Interviewer: The starting design is a nanobody against bS6, a protein of the bacterial small ribosomal subunit.

The target sequence: MIIERRCRMHKYEAMVIVKPDLSDEDKKILFKQIDDAIVKNGGQITQSGVWAERRKLYFPIKKFMEGIYYLSAFTAPAAAVKEVRSIFRINENILRVLFTRMDN

The starting binder: EVQLVESGGGQVETGGSLRLSCQASGSIYGIFLMAWFRQRPGKEREFVATIISSDGETTYGSSVKGRFTISRDNAKSTVYLQMNSLKPEDTAVYYCYALSVRGDSWGQGTQVTVSS

Predicted starting complex, target first:
Amino acid sequence: MIIERRCRMHKYEAMVIVKPDLSDEDKKILFKQIDDAIVKNGGQITQSGVWAERRKLYFPIKKFMEGIYYLSAFTAPAAAVKEVRSIFRINENILRVLFTRMDN
Amino acid sequence: EVQLVESGGGQVETGGSLRLSCQASGSIYGIFLMAWFRQRPGKEREFVATIISSDGETTYGSSVKGRFTISRDNAKSTVYLQMNSLKPEDTAVYYCYALSVRGDSWGQGTQVTVSS
């Protein structure tokens, strides 16, 4: 059965907050994994990059008081956001993922 | 950029209640979360409560859990802090906060004073 509502694309941004103590190499691998997860789930990335390299958290997450904020702008069906959120929540190096819808 | 305006502060007796409001305006699309912080006299600013824009998930500081409730009215772009069972140690300036693609936004603060 075709899920027709999944065909509509929306503009999203994801703010992915990651552990601040990763090596430069491990950060690059993680950022690629983040973008790849979005693309694998039907997203199309329009822009991505480090938004803040060491920024205080609004409250501590696991013992960390700071994190690296990685911002990815993309279009995707709404169902993809649920799947991508689930993938990110189990990653030990991701402290928090926040989504917002940009269109309208 | 996002502008935040708090209201509802004031003086109240121990055991009383207050409801703070924070209205967001300006570039309100792209807000990831909104929160309340407070600064007690002589102390650092501390986390009170947050609400995630995308799913409405809430988190509370341990000192206020069970007494304070954060909520949102999306139609008014307003976040509330319902404060019940107030204690003198809740006396502080309460700040509204938003995280967006443009960075942090803070309100000007509203004073809450809880008298014995």

How does it sit?

Designer: Across the target's sheet and neighbouring loops. Numbering each chain sequentially, without an antibody scheme, binder Phe32 in CDR1 lies against target Glu13, Met15 and Leu98 to Thr100. Binder Asp55 and Glu57 in CDR2 form salt bridges with target Arg89, as does CDR3's Asp104 with target Arg55. All structures and binding outcomes here are computed, not measured, and may be mistaken.

Interviewer: How would you tag the binder mutation p.Leu33Phe: better, worse or tie?

Designer: Better, by prediction. This CDR1 position touches target Tyr58 and Leu98 before and after, so the aromatic ring probably fills that hydrophobic space more fully. Although binder Val101 loses contact with target Glu13, this mutant becomes the incumbent, the design that further mutations build on.

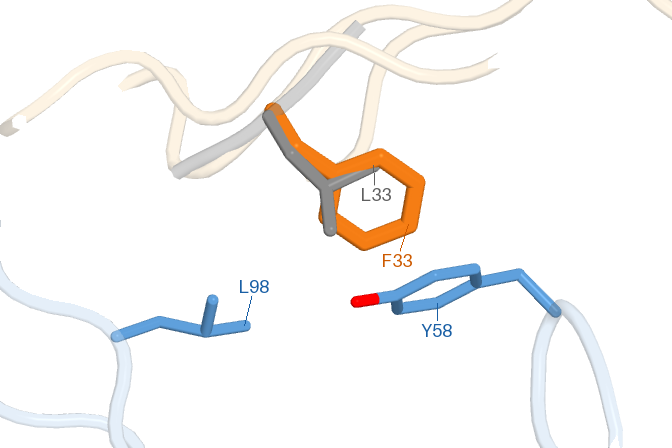
Binder p.Leu33Phe beside target Tyr58 and Leu98, with the old side chain gray, the new one orange and target residues blue. Only one of the repeated predictions is pictured each time, with dashes for its possible hydrogen bonds; the text goes by what most predictions agree on, which may be fewer bonds.

Interviewer: Would p.Thr59Trp be a step backward?

Designer: Yes, predicted binding worsens sharply. Either residue at this CDR2 position rests against target Phe59, so the contacts don't explain it. Tryptophan may simply be too bulky here.

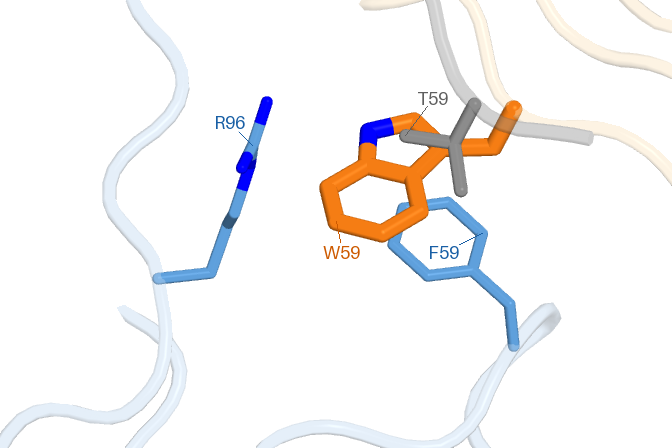
Binder p.Thr59Trp with target Phe59 and Arg96.

Interviewer: Is p.Gly30Val affinity-enhancing, affinity-reducing or neutral?

Designer: Affinity-reducing, in the model. The CDR1 glycine only grazes target Thr100 and Met102, while valine settles against Met102. That added contact may cost the loop a backbone shape that glycine adopts more easily.

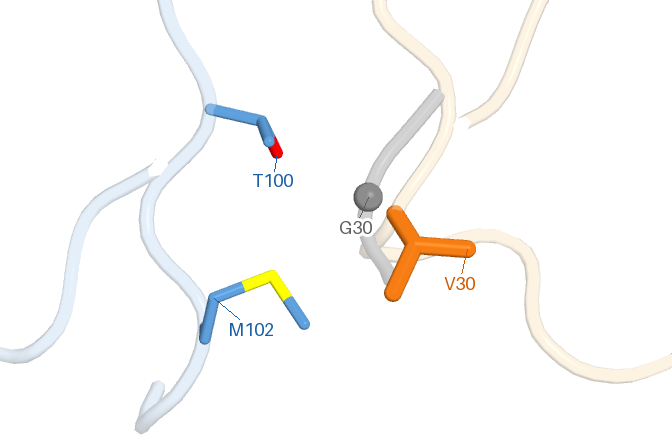
Binder p.Gly30Val with target Thr100 and Met102.

Interviewer: Which tag does p.Asp104Ser get?

Designer: Worse, as predicted. In CDR3, the salt bridge to target Arg55 gives way to hydrogen bonds with Arg55 and Tyr58. Binder Gly30 also gains a backbone hydrogen bond to target Thr100, and binder Thr50 shifts from target Tyr58 to Phe59. Apparently none of this makes up for the lost charge pair.

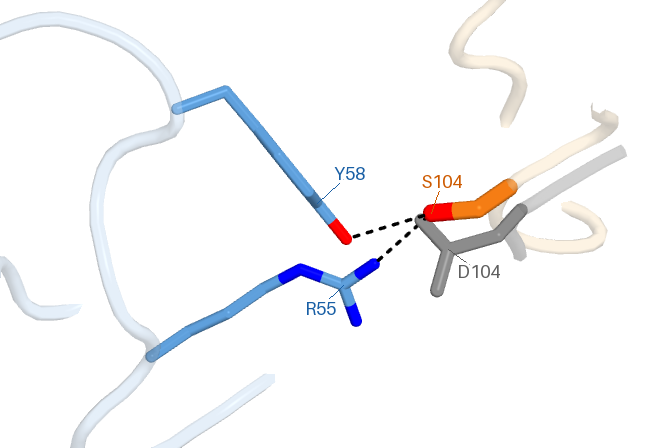
Binder p.Asp104Ser with target Arg55 and Tyr58.

Interviewer: Does p.Phe32Thr set the binder back?

Designer: Yes, badly, by prediction. Phenylalanine spans the sheet from target Glu13 and Met15 to Leu98, Phe99 and Thr100. With threonine, the binder can't be placed reliably, perhaps because a small polar side chain leaves that surface uncovered.

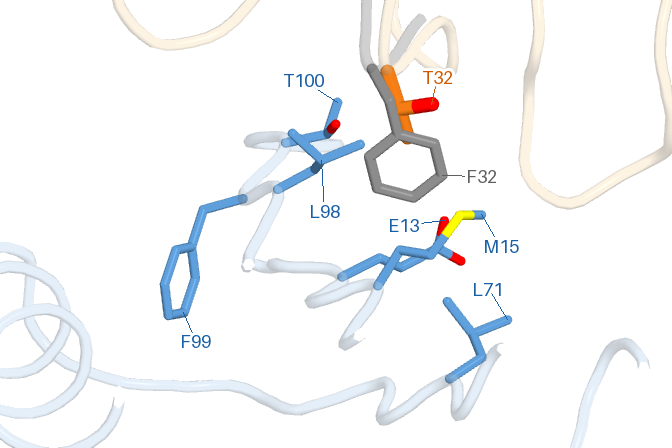
Binder p.Phe32Thr with target Glu13, Met15, Leu71 and Leu98 to Thr100.

Interviewer: How do you classify p.Phe32Met?

Designer: Strongly affinity-reducing, as computed, and again the binding mode is uncertain. Methionine is hydrophobic but flexible and has no flat face, which suggests that this patch needs shape as well as hydrophobicity.

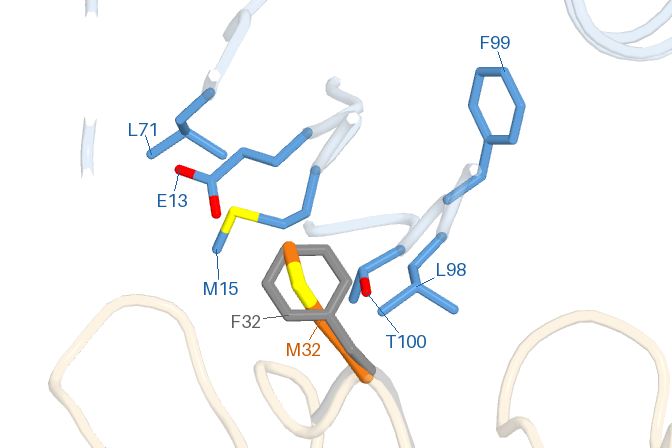
Binder p.Phe32Met with target Glu13, Met15, Leu71 and Leu98 to Thr100.

Interviewer: Better, worse or tie for p.Leu99Ile?

Designer: Far worse, in the prediction. Both isomers touch target Trp51 from CDR3, so the contacts offer no explanation. Isoleucine branches closer to the backbone, which might disturb the loop.

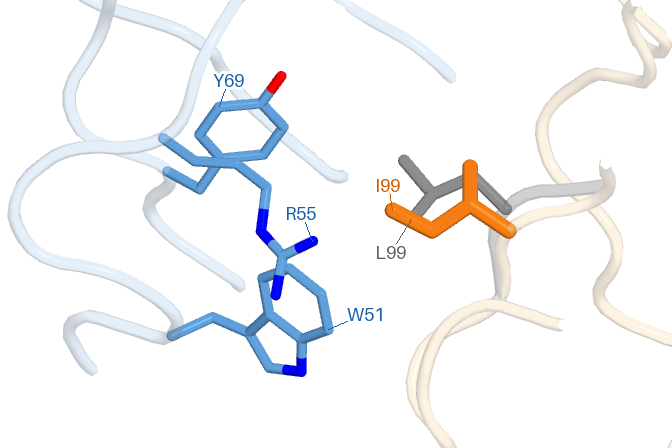
Binder p.Leu99Ile with target Trp51, Arg55 and Tyr69.

Interviewer: Would p.Asp55Glu be a step backward?

Designer: No, the model has it standing still. The longer CDR2 side chain keeps the salt bridge to target Arg89 and adds packing and a bridge with Arg85 on the same helix. Its extra flexibility may offset that gain. The incumbent keeps aspartate.

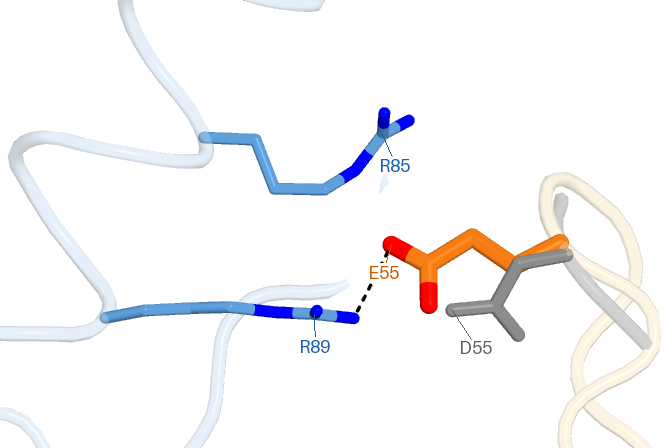
Binder p.Asp55Glu with target Arg85 and Arg89.

Interviewer: Does p.Ile52Asp enhance affinity, reduce it or leave it alone?

Designer: It greatly reduces predicted affinity. This CDR2 position trades hydrophobic contact with target Leu98 for a salt bridge to Arg96. Binder Phe32 loses target Phe99, and binder Phe33 and Thr50 lose target Tyr58. Thr50 picks up target Phe59, and binder Tyr97 and Asp104 pick up Tyr58, but a charge beside this hydrophobic patch seems to unsettle the fit.

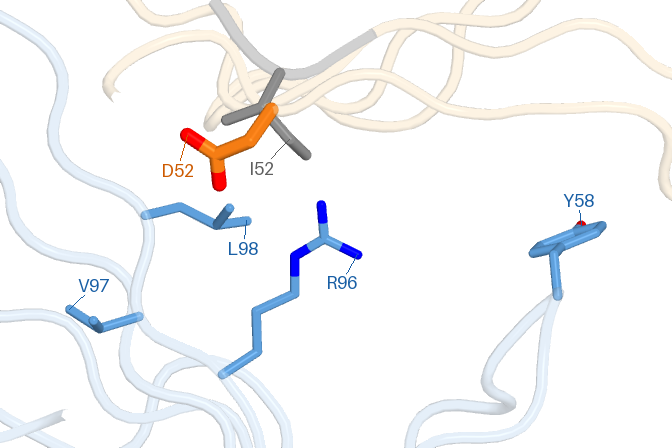
Binder p.Ile52Asp with target Tyr58, Arg96, Val97 and Leu98.

Interviewer: What's the tag for p.Val101His?

Designer: Better, as modelled. Both residues make a backbone hydrogen bond from CDR3 to target Trp51. Histidine gives up valine's contact with target Leu71, but lies against Glu13 and hydrogen-bonds to it. A polar partner for that carboxylate probably explains the gain. This mutant is the new incumbent.

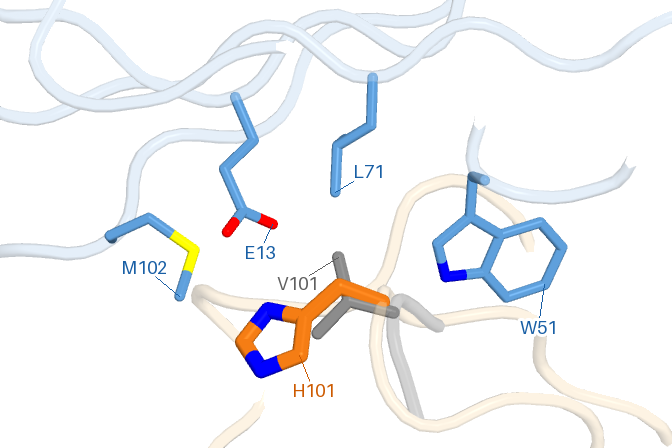
Binder p.Val101His with target Glu13, Trp51, Leu71 and Met102.

Interviewer: Does the binder lose ground with p.Tyr29Thr?

Designer: No, predicted binding stays about level. The CDR1 tyrosine leans on Asn104 at the target's C-terminus, whereas threonine just brushes target Asp103. That peripheral contact seems to matter little. Tyrosine stays.

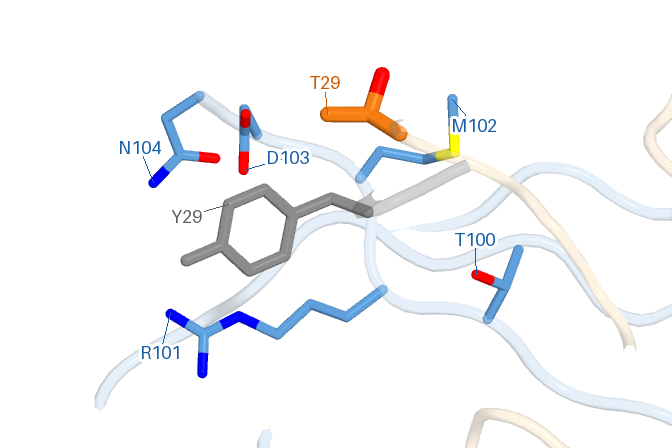
Binder p.Tyr29Thr with target Thr100 through Asn104.

Interviewer: Which class does p.Phe32Arg fall into?

Designer: Affinity-reducing, by a wide predicted margin, with no dependable placement of the binder. In the incumbent, the ring also reaches target Leu71. Arginine could in principle pair with target Glu13, but its charge likely suits the surrounding hydrophobic residues poorly.

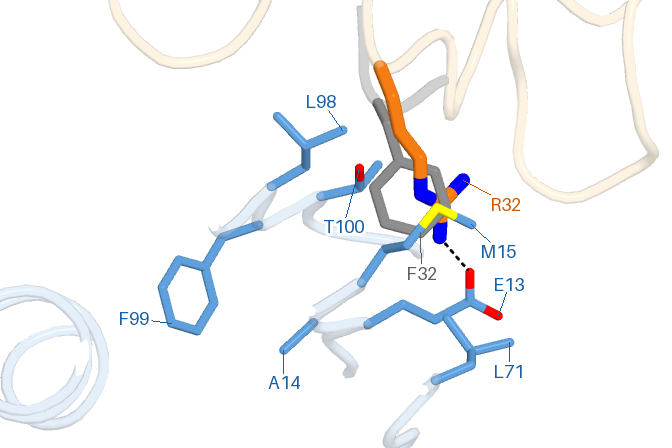
Binder p.Phe32Arg with target Glu13 to Met15, Leu71 and Leu98 to Thr100.

Interviewer: And how would you tag p.Phe32Val?

Designer: Far worse, by prediction, and the complex is again uncertain. Valine is nonpolar but short. Like threonine, methionine and arginine, it lacks the broad aromatic ring that seems to anchor the binder between target Met15 and Leu98.

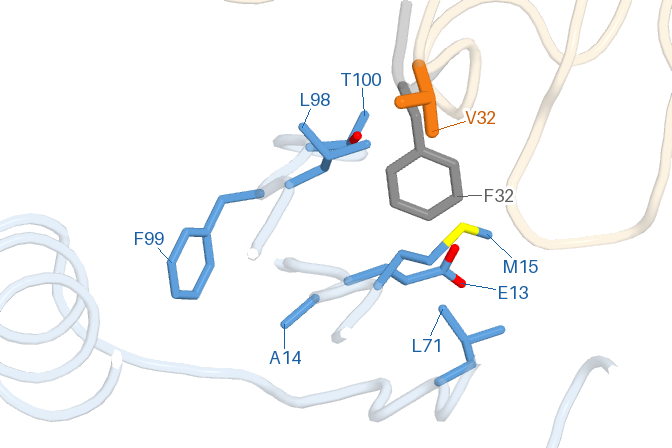
Binder p.Phe32Val with target Glu13 to Met15, Leu71 and Leu98 to Thr100.

Interviewer: Would p.Ile52Ala be a step backward?

Designer: No, a predicted step forward. Alanine hardly reaches target Leu98, where isoleucine rested, but binder Asp55 gains packing and a salt bridge with target Arg85. Removing bulk may let CDR2 settle better, without the charge that aspartate brought. This mutant takes over as incumbent.

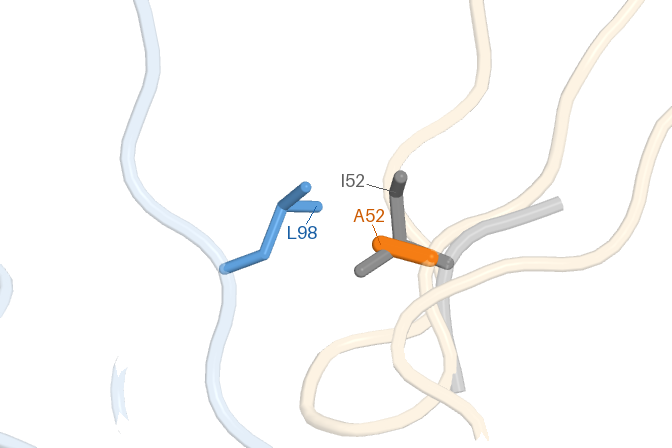
Binder p.Ile52Ala with target Leu98.

Interviewer: Is p.Phe33Tyr enhancing, reducing or neutral?

Designer: Neutral for computed affinity. Tyrosine keeps the contact with target Leu98 and loses the one with Tyr58. Either ring seems to serve, and the hydroxyl brings no clear benefit, so phenylalanine remains.

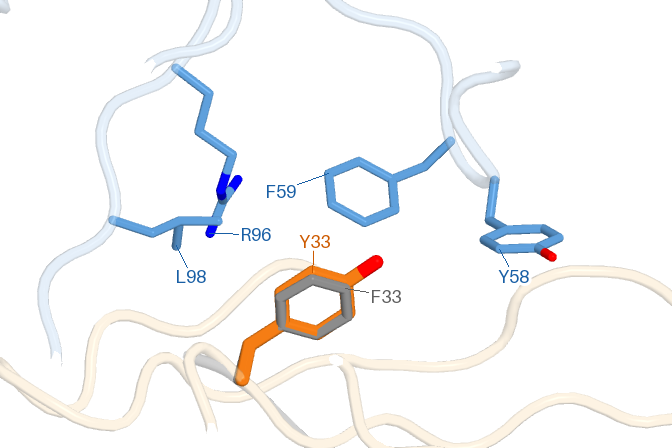
Binder p.Phe33Tyr with target Tyr58, Phe59, Arg96 and Leu98.

Interviewer: Better, worse or tie for p.His101Phe?

Designer: Worse, in the model. Phenylalanine keeps the backbone bond to target Trp51, still touches Glu13 and adds Met102, but cannot hydrogen-bond to Glu13. Since valine also trails histidine, that polar bond probably matters more than having a ring.

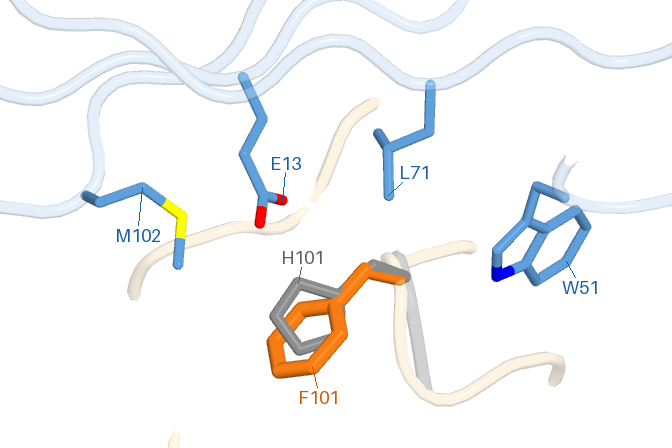
Binder p.His101Phe with target Glu13, Trp51, Leu71 and Met102.

Interviewer: Which design comes out best overall?

Designer: The one carrying p.Leu33Phe, p.Val101His and p.Ile52Ala. It is predicted to bind far better than the start, with a confidently modelled interface.

Its sequence: EVQLVESGGGQVETGGSLRLSCQASGSIYGIFFMAWFRQRPGKEREFVATIASSDGETTYGSSVKGRFTISRDNAKSTVYLQMNSLKPEDTAVYYCYALSHRGDSWGQGTQVTVSS

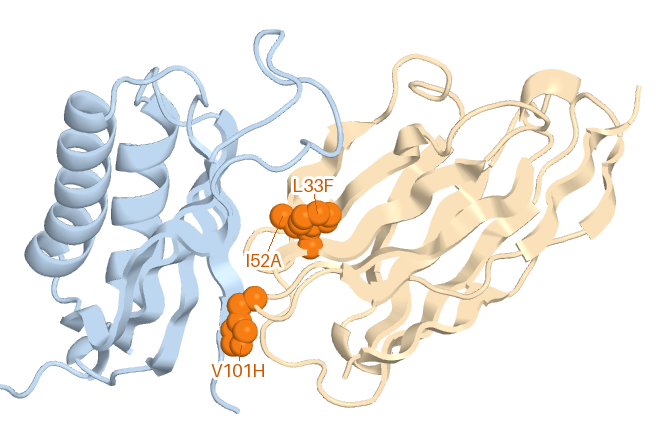
The final complex, with the target pale blue, the binder pale orange and side chains that differ from the start as orange spheres.

Interviewer: What does this target want from a binder?

Designer: The predictions favor an aromatic core: binder Phe32 over the sheet around target Met15 and Leu98, and phenylalanine or tyrosine at binder position 33, also against Leu98. Around it they favor polar partners for the target's charges: binder His101 for Glu13, Asp104 for Arg55, and either acidic residue at 55 for Arg85 and Arg89. Binder position 52 does best small and uncharged, while 29 accepts tyrosine or threonine.

They argue against replacing the binder's Phe32 ring, putting aspartate at 52, removing the charge at 104 or losing the hydrogen bond at 101. They also disfavor tryptophan at 59, valine at 30 and isoleucine at 99, even though each of those still touches the target.